# Substitutions in a minibinder against N-alpha-acetyltransferase daf-31

Our target is N-alpha-acetyltransferase daf-31, from Eimeriidae.

Target sequence: MCSLVRPSDVFDLFEMQHVNFVNLPENYVMKYYFFHSLSWPQLPTVAQDGQGKIVGYVLAKLEDENTQGQKPHGHVTSVAVLRQNRKLGLASKLMTLSQRAMEDIFAADYAALHVRVTNRAAYALYSKTLGFRVHDIDKEYYADKEDAFNMRNYFDKERRRKGRRPAEEEAACIPETSGKTQDSSVS

Starting binder sequence: DAWEEVIMKMSLDELYELLELRNNIRAGRDPREALRRARRLIERVAREQGMPTEEAEEIVKRRMGRYIN

Structure prediction before any mutation:
Amino acid sequence: MCSLVRPSDVFDLFEMQHVNFVNLPENYVMKYYFFHSLSWPQLPTVAQDGQGKIVGYVLAKLEDENTQGQKPHGHVTSVAVLRQNRKLGLASKLMTLSQRAMEDIFAADYAALHVRVTNRAAYALYSKTLGFRVHDIDKEYYADKEDAFNMRNYFDKERRRKGRRPAEEEAACIPETSGKTQDSSVS
Amino acid sequence: DAWEEVIMKMSLDELYELLELRNNIRAGRDPREALRRARRLIERVAREQGMPTEEAEEIVKRRMGRYIN
């Protein structure tokens, strides 16, 4: 049975909060989900199983959209997949769909996120599967004073604008994902 | 950000209405009327927070323009 990955809609927001609540310690009030969906409707994404249940999500936004002299970039606010639905590549698909929208619709140059320096599984997903690289270490970023890796994935606009297929196939740099994902931070 | 402040002050009913209006605009379902209603809702909430009229109008222009294409 295949899961469908799609942009979220208004009826998904409570289920997204539920997935967040059961998987992550960083929880958001319902209005924050509305804020993301109203501001950047194409960026939040959900994974829906064959029974229509939401089993995973990405919550994402743009930053510096109205800052003088700054190019806009995407920010992944949160990502989670229910434990029983992991190892199916859902987190990678959710992130890829959201990042495609950041680039294609909003003209963002990169996506950024924060991840706890001790969260080895999320770090591996972002770095090995999704191509994020550490840009900086933000000291004492989290409420409990843990440091965060500030990671970025710069989009390859030259390859996509020149053609619809990858002309120079790099070895598939994205191995089969575990589907297990911890939170990217709250900002 | 003033937009975030406006959103955070809306009731859930107002937020659902705004999302429905946004969806109507994107789908081409009476988009002029949906835009007018969305504008009035946003401006009303902004004015209730004491936001100057010019600032409220700028937010609507910037944020609602993204829904028309």
């Amino acid at each position: 049975m295949c899961s469908l990955v799609r942009p979220s809609d208004v009826f998904d927001l409570f289920e997204m909060q539920h997935v967040n609540f059961v998987n992550l310690p960083e929880n958001y009030v319902m209005k924050y989900y509305f804020f993301h969906s109203l501001s950047w409707p194409q960026l939040p994404t959900v994974a829906q199983d064959g029974q229509g249940k939401i089993v995973g999500y990405v919550l994402a936004k743009l930053e510096d959209e109205n800052t003088q002299g700054q190019k806009p970039h995407g920010h992944v606010t949160s990502v989670a997949v229910l434990r029983q639905n992991r190892k199916l590549g859902l987190a990678s698909k959710l992130m890829t769909l959201s990042q495609r929208a950041m680039e294609d619709i909003f003209a963002a140059d990169y996506a950024a996120l924060h991840v706890r320096v001790t969260n080895r599984a999320a770090y591996a997903l972002y770095s090995k599967t999704l191509g994020f690289r550490v840009h900086d270490i933000d000291k004492e970023y989290y409420a409990d004073k843990e440091d965060a890796f500030n990671m970025r994935n710069y989009f390859d606009k030259e390859r996509r604008r020149k053609g619809r297929r990858p002309a120079e196939e790099e070895a598939a740099c994205i191995p089969e994902t575990s589907g297990k994902t911890q939170d990217s931070s709250v900002s | 950000d003033a937009w975030e402040e406006v959103i955070m002050k809306m009731s859930l009913d107002e937020l659902y209405e705004l999302l429905e209006l946004r969806n109507n605009i994107r789908a081409g379902r009476d988009p002029r009327e949906a835009l007018r209603r969305a504008r009035r809702l946003i401006e009303r909430v902004a004015r209730e927070q004491g936001m100057p009229t010019e600032e409220a109008e700028e937010i609507v222009k910037r944020r609602m323009g993204r829904y028309i294409n």

Every structure and every outcome here comes from computational prediction, and none has been measured.

Trial 1. The starting design is our template, the best design so far, and we begin with L18Y. In the binder's second helix, L18 rests against the target's L38. Our model suggests that L18Y hinders recognition of the target. The variant cannot be placed reliably, so we can only suspect that tyrosine is too bulky here. We keep leucine.

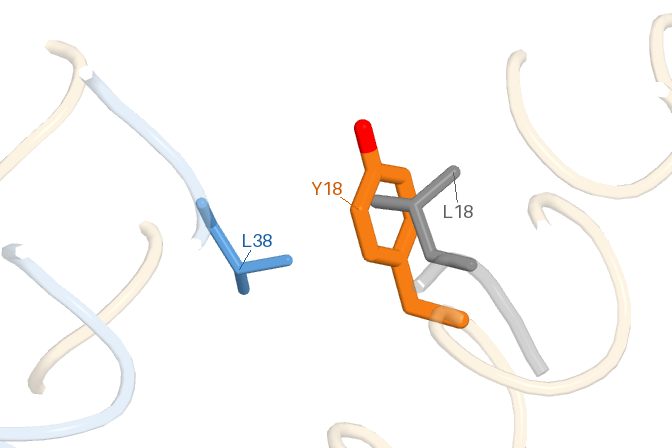
L18Y beside target L38, with the old side chain in gray, the new one in orange and the target in blue. Throughout, dashed lines are the polar contacts of just the one model drawn; only those that persist from model to model count as bonds in the text.

Trial 2. Next is W3I, in the binder's first helix, where tryptophan lies against target F35 and hydrogen-bonds to target S39. Upon this substitution, the complex is predicted to form less readily, and no dependable binding arrangement emerges. Isoleucine has neither the broad ring nor its hydrogen-bond donor, and either loss could matter. The template stands.

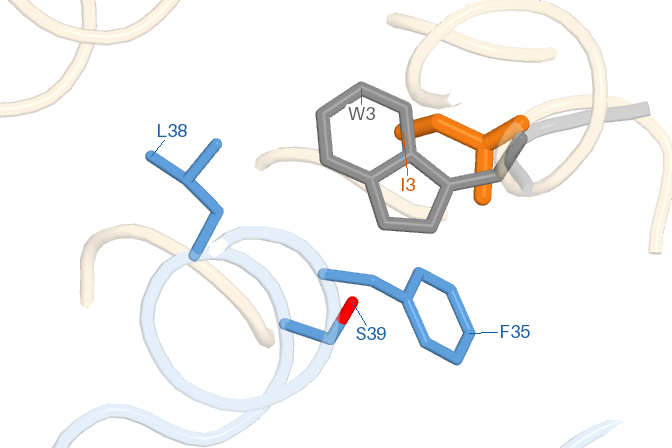
W3I, overlaid on the template's pose, with target F35, L38 and S39.

Trial 3. E4N changes the neighboring binder residue, which also leans on target F35. Predicted binding after E4N is reduced. The new contacts are uncertain, but asparagine is shorter than glutamate and less comfortable in a helix, so reach or helix stability may be the problem. We retain E4.

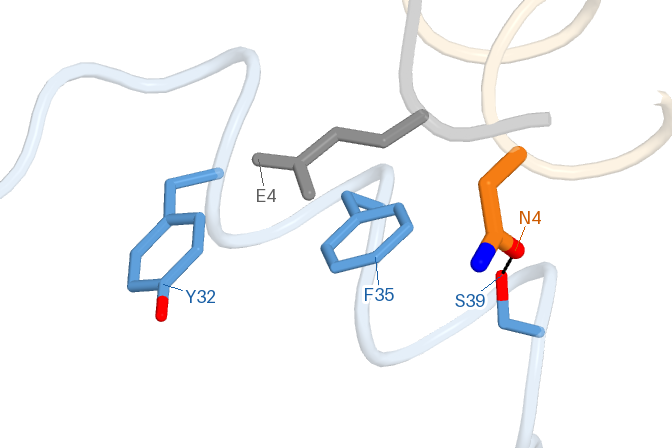
E4N with target Y32, F35 and S39.

Trial 4. N24D adds a negative charge to the binder's second helix, at an asparagine with no lasting target contact. Here, modelled binding is essentially unaffected. The aspartate does not engage the target either, which probably explains the indifference. A tie does not replace the template.

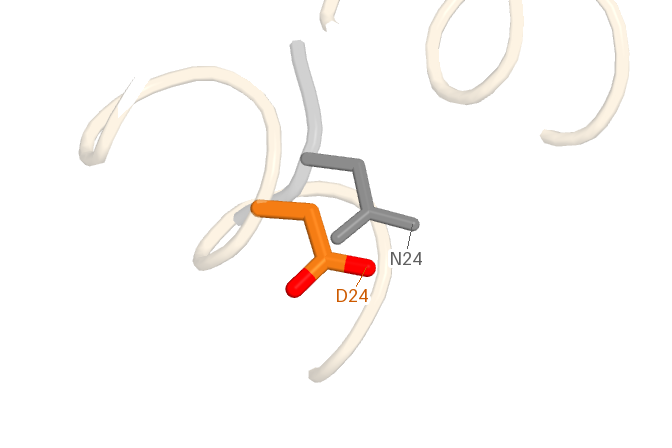
N24D, with no target residue near enough to show.

Trial 5. K9D reverses a charge at the end of the binder's first helix, where lysine only grazes target K31. Under K9D, the computed affinity hardly moves. You might expect aspartate to attract that target lysine, but the contact stays marginal and no salt bridge appears. We stay with K9.

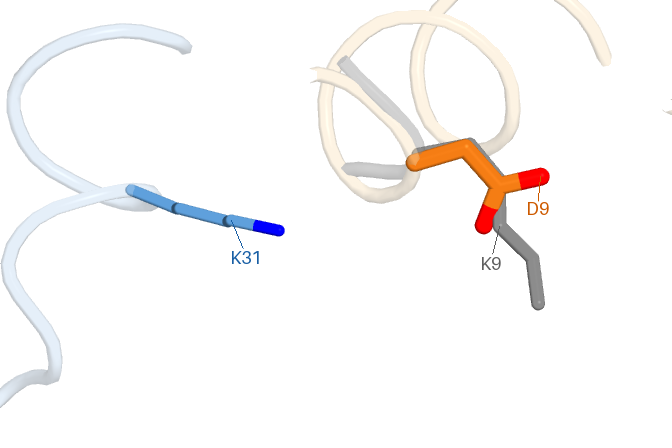
K9D beside target K31.

Trial 6. R63Q takes us to the binder's fourth helix, where arginine forms a salt bridge with target E65. After R63Q, the predicted affinity is about the same. Glutamine gives up the bridge and just brushes target L38 and S39. Perhaps this ion pair is worth little, as is common where water competes for the charges. The template is unchanged.

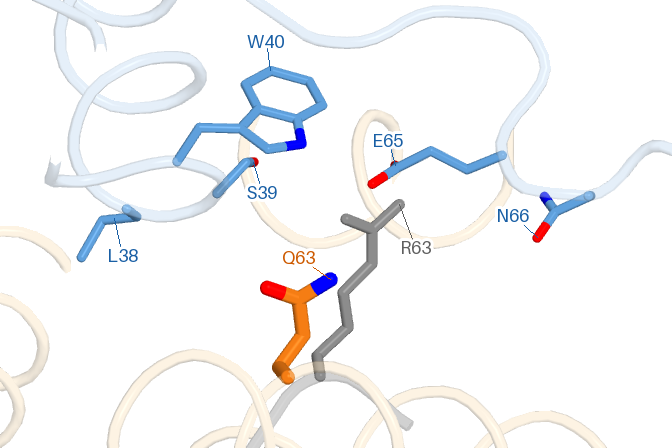
R63Q with target L38, S39, W40, E65 and N66.

Trial 7. Y16A removes a ring from the binder's second helix that sits against target V10 and F34. Our model suggests that this has no clear effect on recognition. Alanine scarcely reaches those residues, and the bridge from binder R63 to target E65 also disappears. The contacts do not explain why these losses are tolerated. We keep the template.

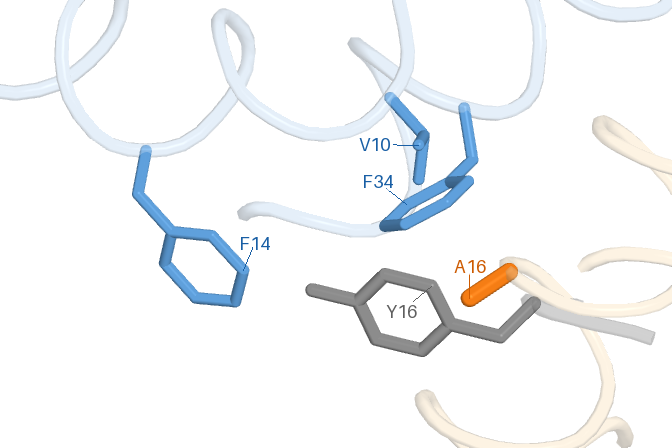
Y16A with target V10, F14 and F34.

Trial 8. With E4Q we return to the binder glutamate that meets target F35. Upon this substitution, the complex is expected to form about as readily. Glutamine preserves the contact. Set beside E4N, this suggests that length or helix preference matters more here than charge. E4 remains in the template.

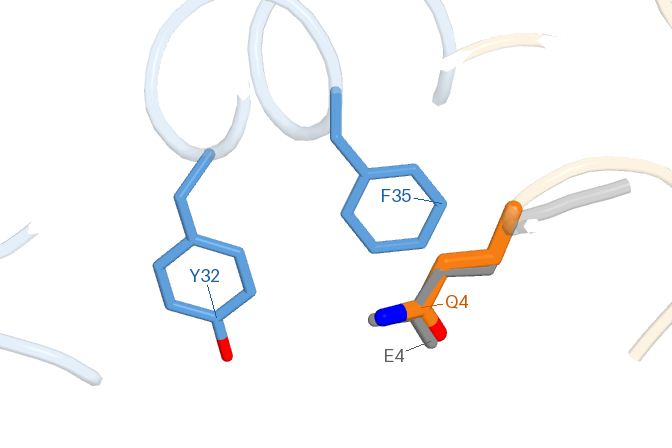
E4Q with target Y32 and F35.

Trial 9. Y67L replaces a tyrosine in the binder's fourth helix that hydrogen-bonds to the backbone of target L38. Predicted binding after Y67L is roughly unchanged. Leucine loses that bond and makes only glancing contact with the same residue, so the bond seems dispensable in this template. We do not adopt the substitution.

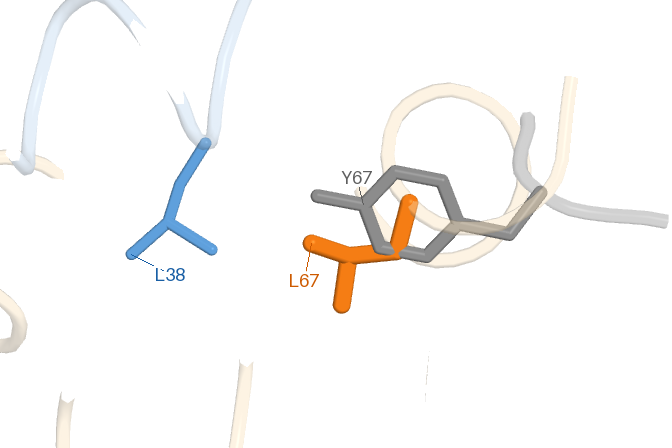
Y67L beside target L38, with the old binder overlaid on the new pose.

Trial 10. W3Y puts a different aromatic residue where the binder's tryptophan meets target F35 and S39. With tyrosine, modelled binding suffers, and the binder has no trustworthy placement. Tyrosine offers both a ring and a donor, so the particular size and geometry of tryptophan may be what counts. W3 stays.

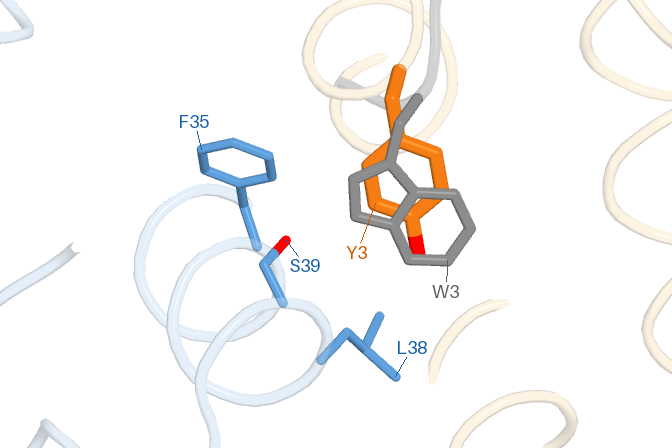
W3Y with target F35, L38 and S39.

Trial 11. M10E alters the loop after the binder's first helix, where the methionine's backbone hydrogen-bonds to target K31. Under M10E, the predicted affinity moves downward, and the complex is too uncertain to inspect. Glutamate has the same backbone, so that bond offers no direct explanation. Possibly the methionine side chain helps hold the loop in shape. We keep it.

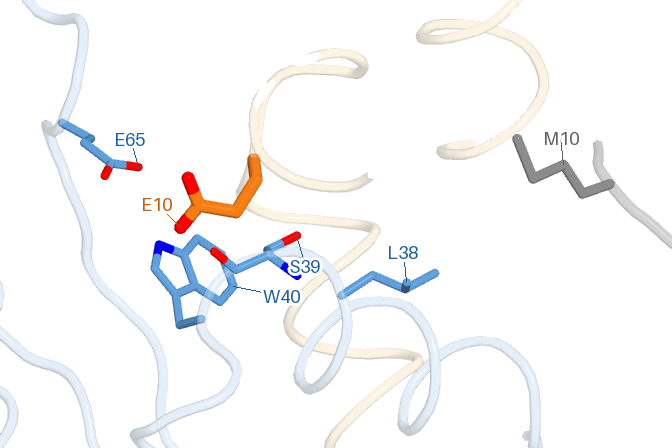
M10E, overlaid on the template's pose, with target L38, S39, W40 and E65.

Trial 12. R63H revisits the binder arginine paired with target E65. After this substitution, the computed affinity is much the same. Histidine makes no persistent contact with the target, and together with R63Q this supports the inference that the salt bridge contributes little. The template carries on as it is.

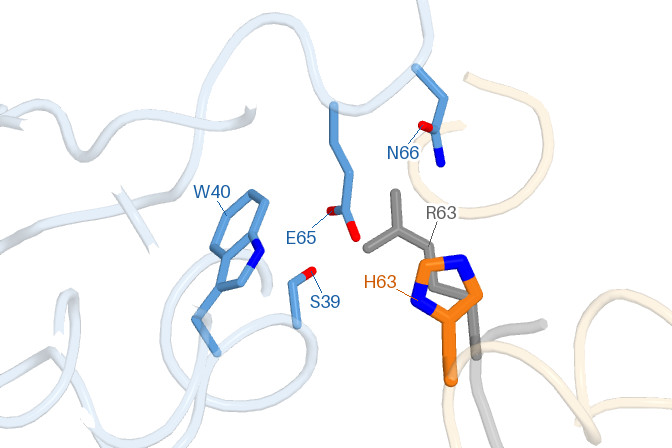
R63H with target S39, W40, E65 and N66.

Trial 13. W3L exchanges the binder's tryptophan, with its contact to target F35 and its bond to target S39, for leucine. Our model suggests that W3L hinders recognition, and it settles on no reliable arrangement. Leucine is hydrophobic and suits a helix, but apparently those qualities are not enough here. We discard it.

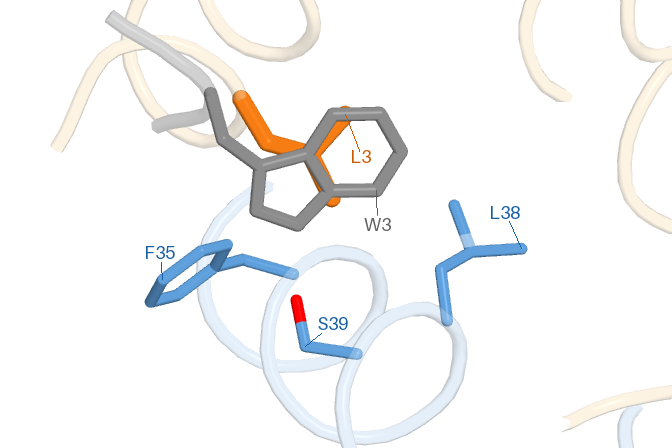
W3L with target F35, L38 and S39.

Trial 14. I7W enlarges a residue in the binder's first helix that nestles against target F35. Upon I7W, the complex is predicted to form less readily. We have no firm picture of the new contacts, but a rigid double ring may crowd a space that fits isoleucine. The template keeps I7.

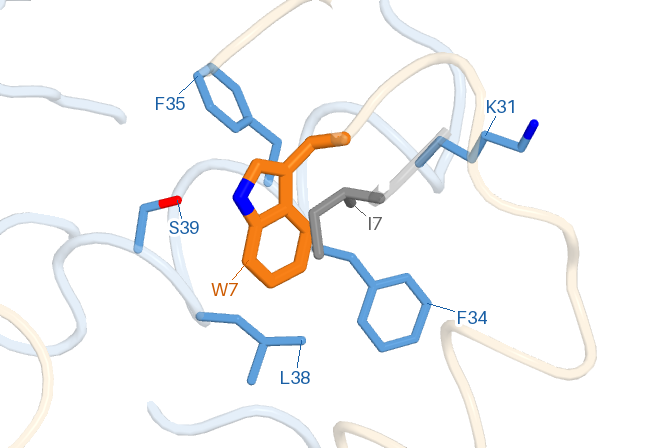
I7W with target K31, F34, F35, L38 and S39.

Trial 15. W3H places histidine where the binder's tryptophan touches target F35 and bonds to target S39. Modelled binding after W3H is reduced, with the binder's position left unresolved. Histidine can donate a hydrogen bond, but like isoleucine, tyrosine and leucine, it is smaller than tryptophan. The full indole ring seems to matter, and we retain it.

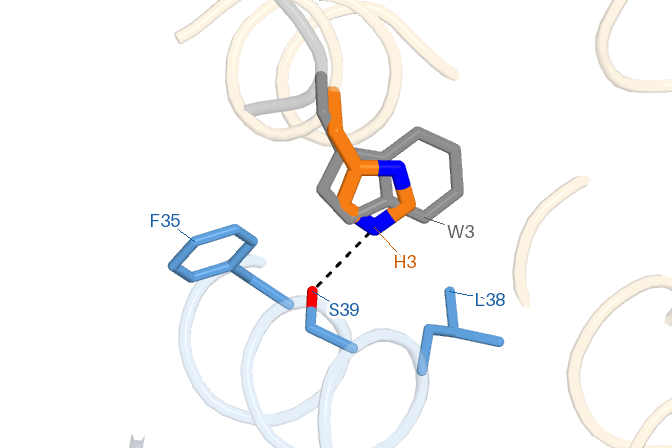
W3H with target F35, L38 and S39.

Trial 16. N23D changes an asparagine in the binder's second helix that has no consistent contact with the target. On this substitution, predicted binding improves greatly. The aspartate lies against target D9 and V10 and hydrogen-bonds to the backbone of V10. Notice that this brings two negative charges together. A carboxylate is a good acceptor for a backbone NH, and that bond plausibly outweighs the repulsion from target D9. The N23D design becomes our template.

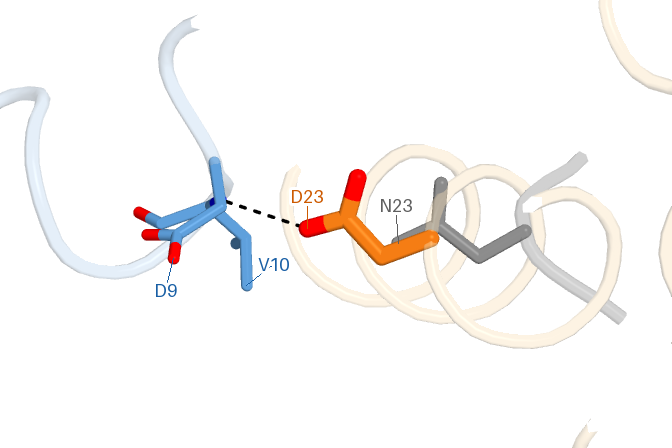
N23D with target D9 and V10.

Trial 17. Y16F removes the hydroxyl from binder Y16, which in the new template contacts target V10, F14 and F34. After Y16F, the predicted affinity is higher. Phenylalanine keeps target V10 and F34 and trades F14 for F11. Elsewhere, hydrogen bonds appear from binder D1 to target N66 and from binder R26 to the backbone of target P41. A wholly nonpolar ring may suit this patch better. If tyrosine's hydroxyl offsets the benefit of its ring, that would also fit the tie with alanine, though that trial used the earlier template. We carry Y16F forward.

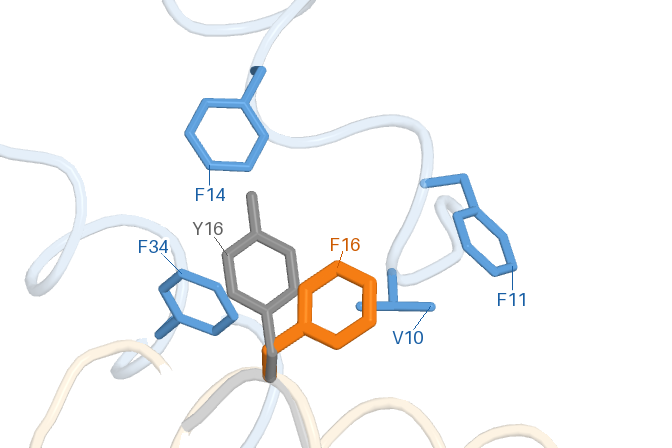
Y16F with target V10, F11, F14 and F34.

Trial 18. L19Q puts an amide in the binder's second helix, where leucine sits among target V10, L13, F34, S37 and L38. Under L19Q, the computed affinity moves sharply downward. Glutamine still touches target V10 and L38 and hydrogen-bonds to S37, but loses L13 and F34. Binder D1 also loses its bond to target N66, and binder R26 lets go of target P41, while binder W3 and M8 regain target F35 and Y32, respectively. The new bond probably cannot repay the cost of burying a polar group among hydrophobic residues. We keep L19.

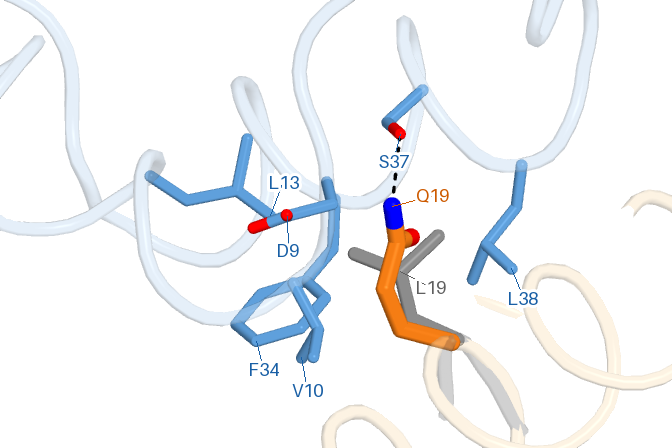
L19Q with target D9, V10, L13, F34, S37 and L38.

The best design overall is therefore N23D+Y16F, which is predicted to bind far better than the starting design and has a confidently modelled interface.

Final binder sequence: DAWEEVIMKMSLDELFELLELRDNIRAGRDPREALRRARRLIERVAREQGMPTEEAEEIVKRRMGRYIN

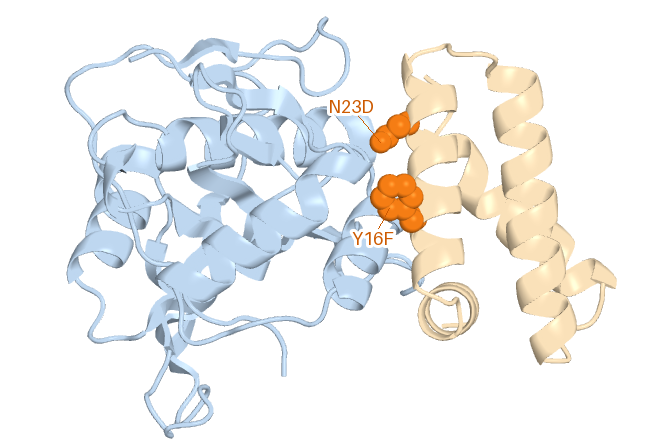
The whole final complex, with the target in pale blue, the binder in pale orange and the side chains of N23D+Y16F as orange spheres.

So what does this target want from a binder? The predictions favor close-fitting nonpolar side chains over the target's V10, F34, F35 and L38. On the binder, that means leucine at 19, phenylalanine at 16, leucine at 18 and isoleucine at 7. At binder position 3 they favor tryptophan, which in the final complex rests on target L38 and bonds to target S39. At position 4, either glutamate or glutamine reaches target F35.

Around that patch, the predictions favor hydrogen bonds to the target's backbone, above all from aspartate at binder position 23 to target V10. Placement seems to be the point, since aspartate at binder position 9 or 24 brings no clear gain. Binder R22, R26 and R66 also bond to the target's backbone, though no trial tests them. Binder positions 63 and 67 look more forgiving, at least in the starting design.

Finally, the predictions argue against giving the binder a smaller side chain at 3, asparagine at 4, a bulky aromatic at 7 or 18, glutamate at 10 and, especially, a polar residue such as glutamine at 19.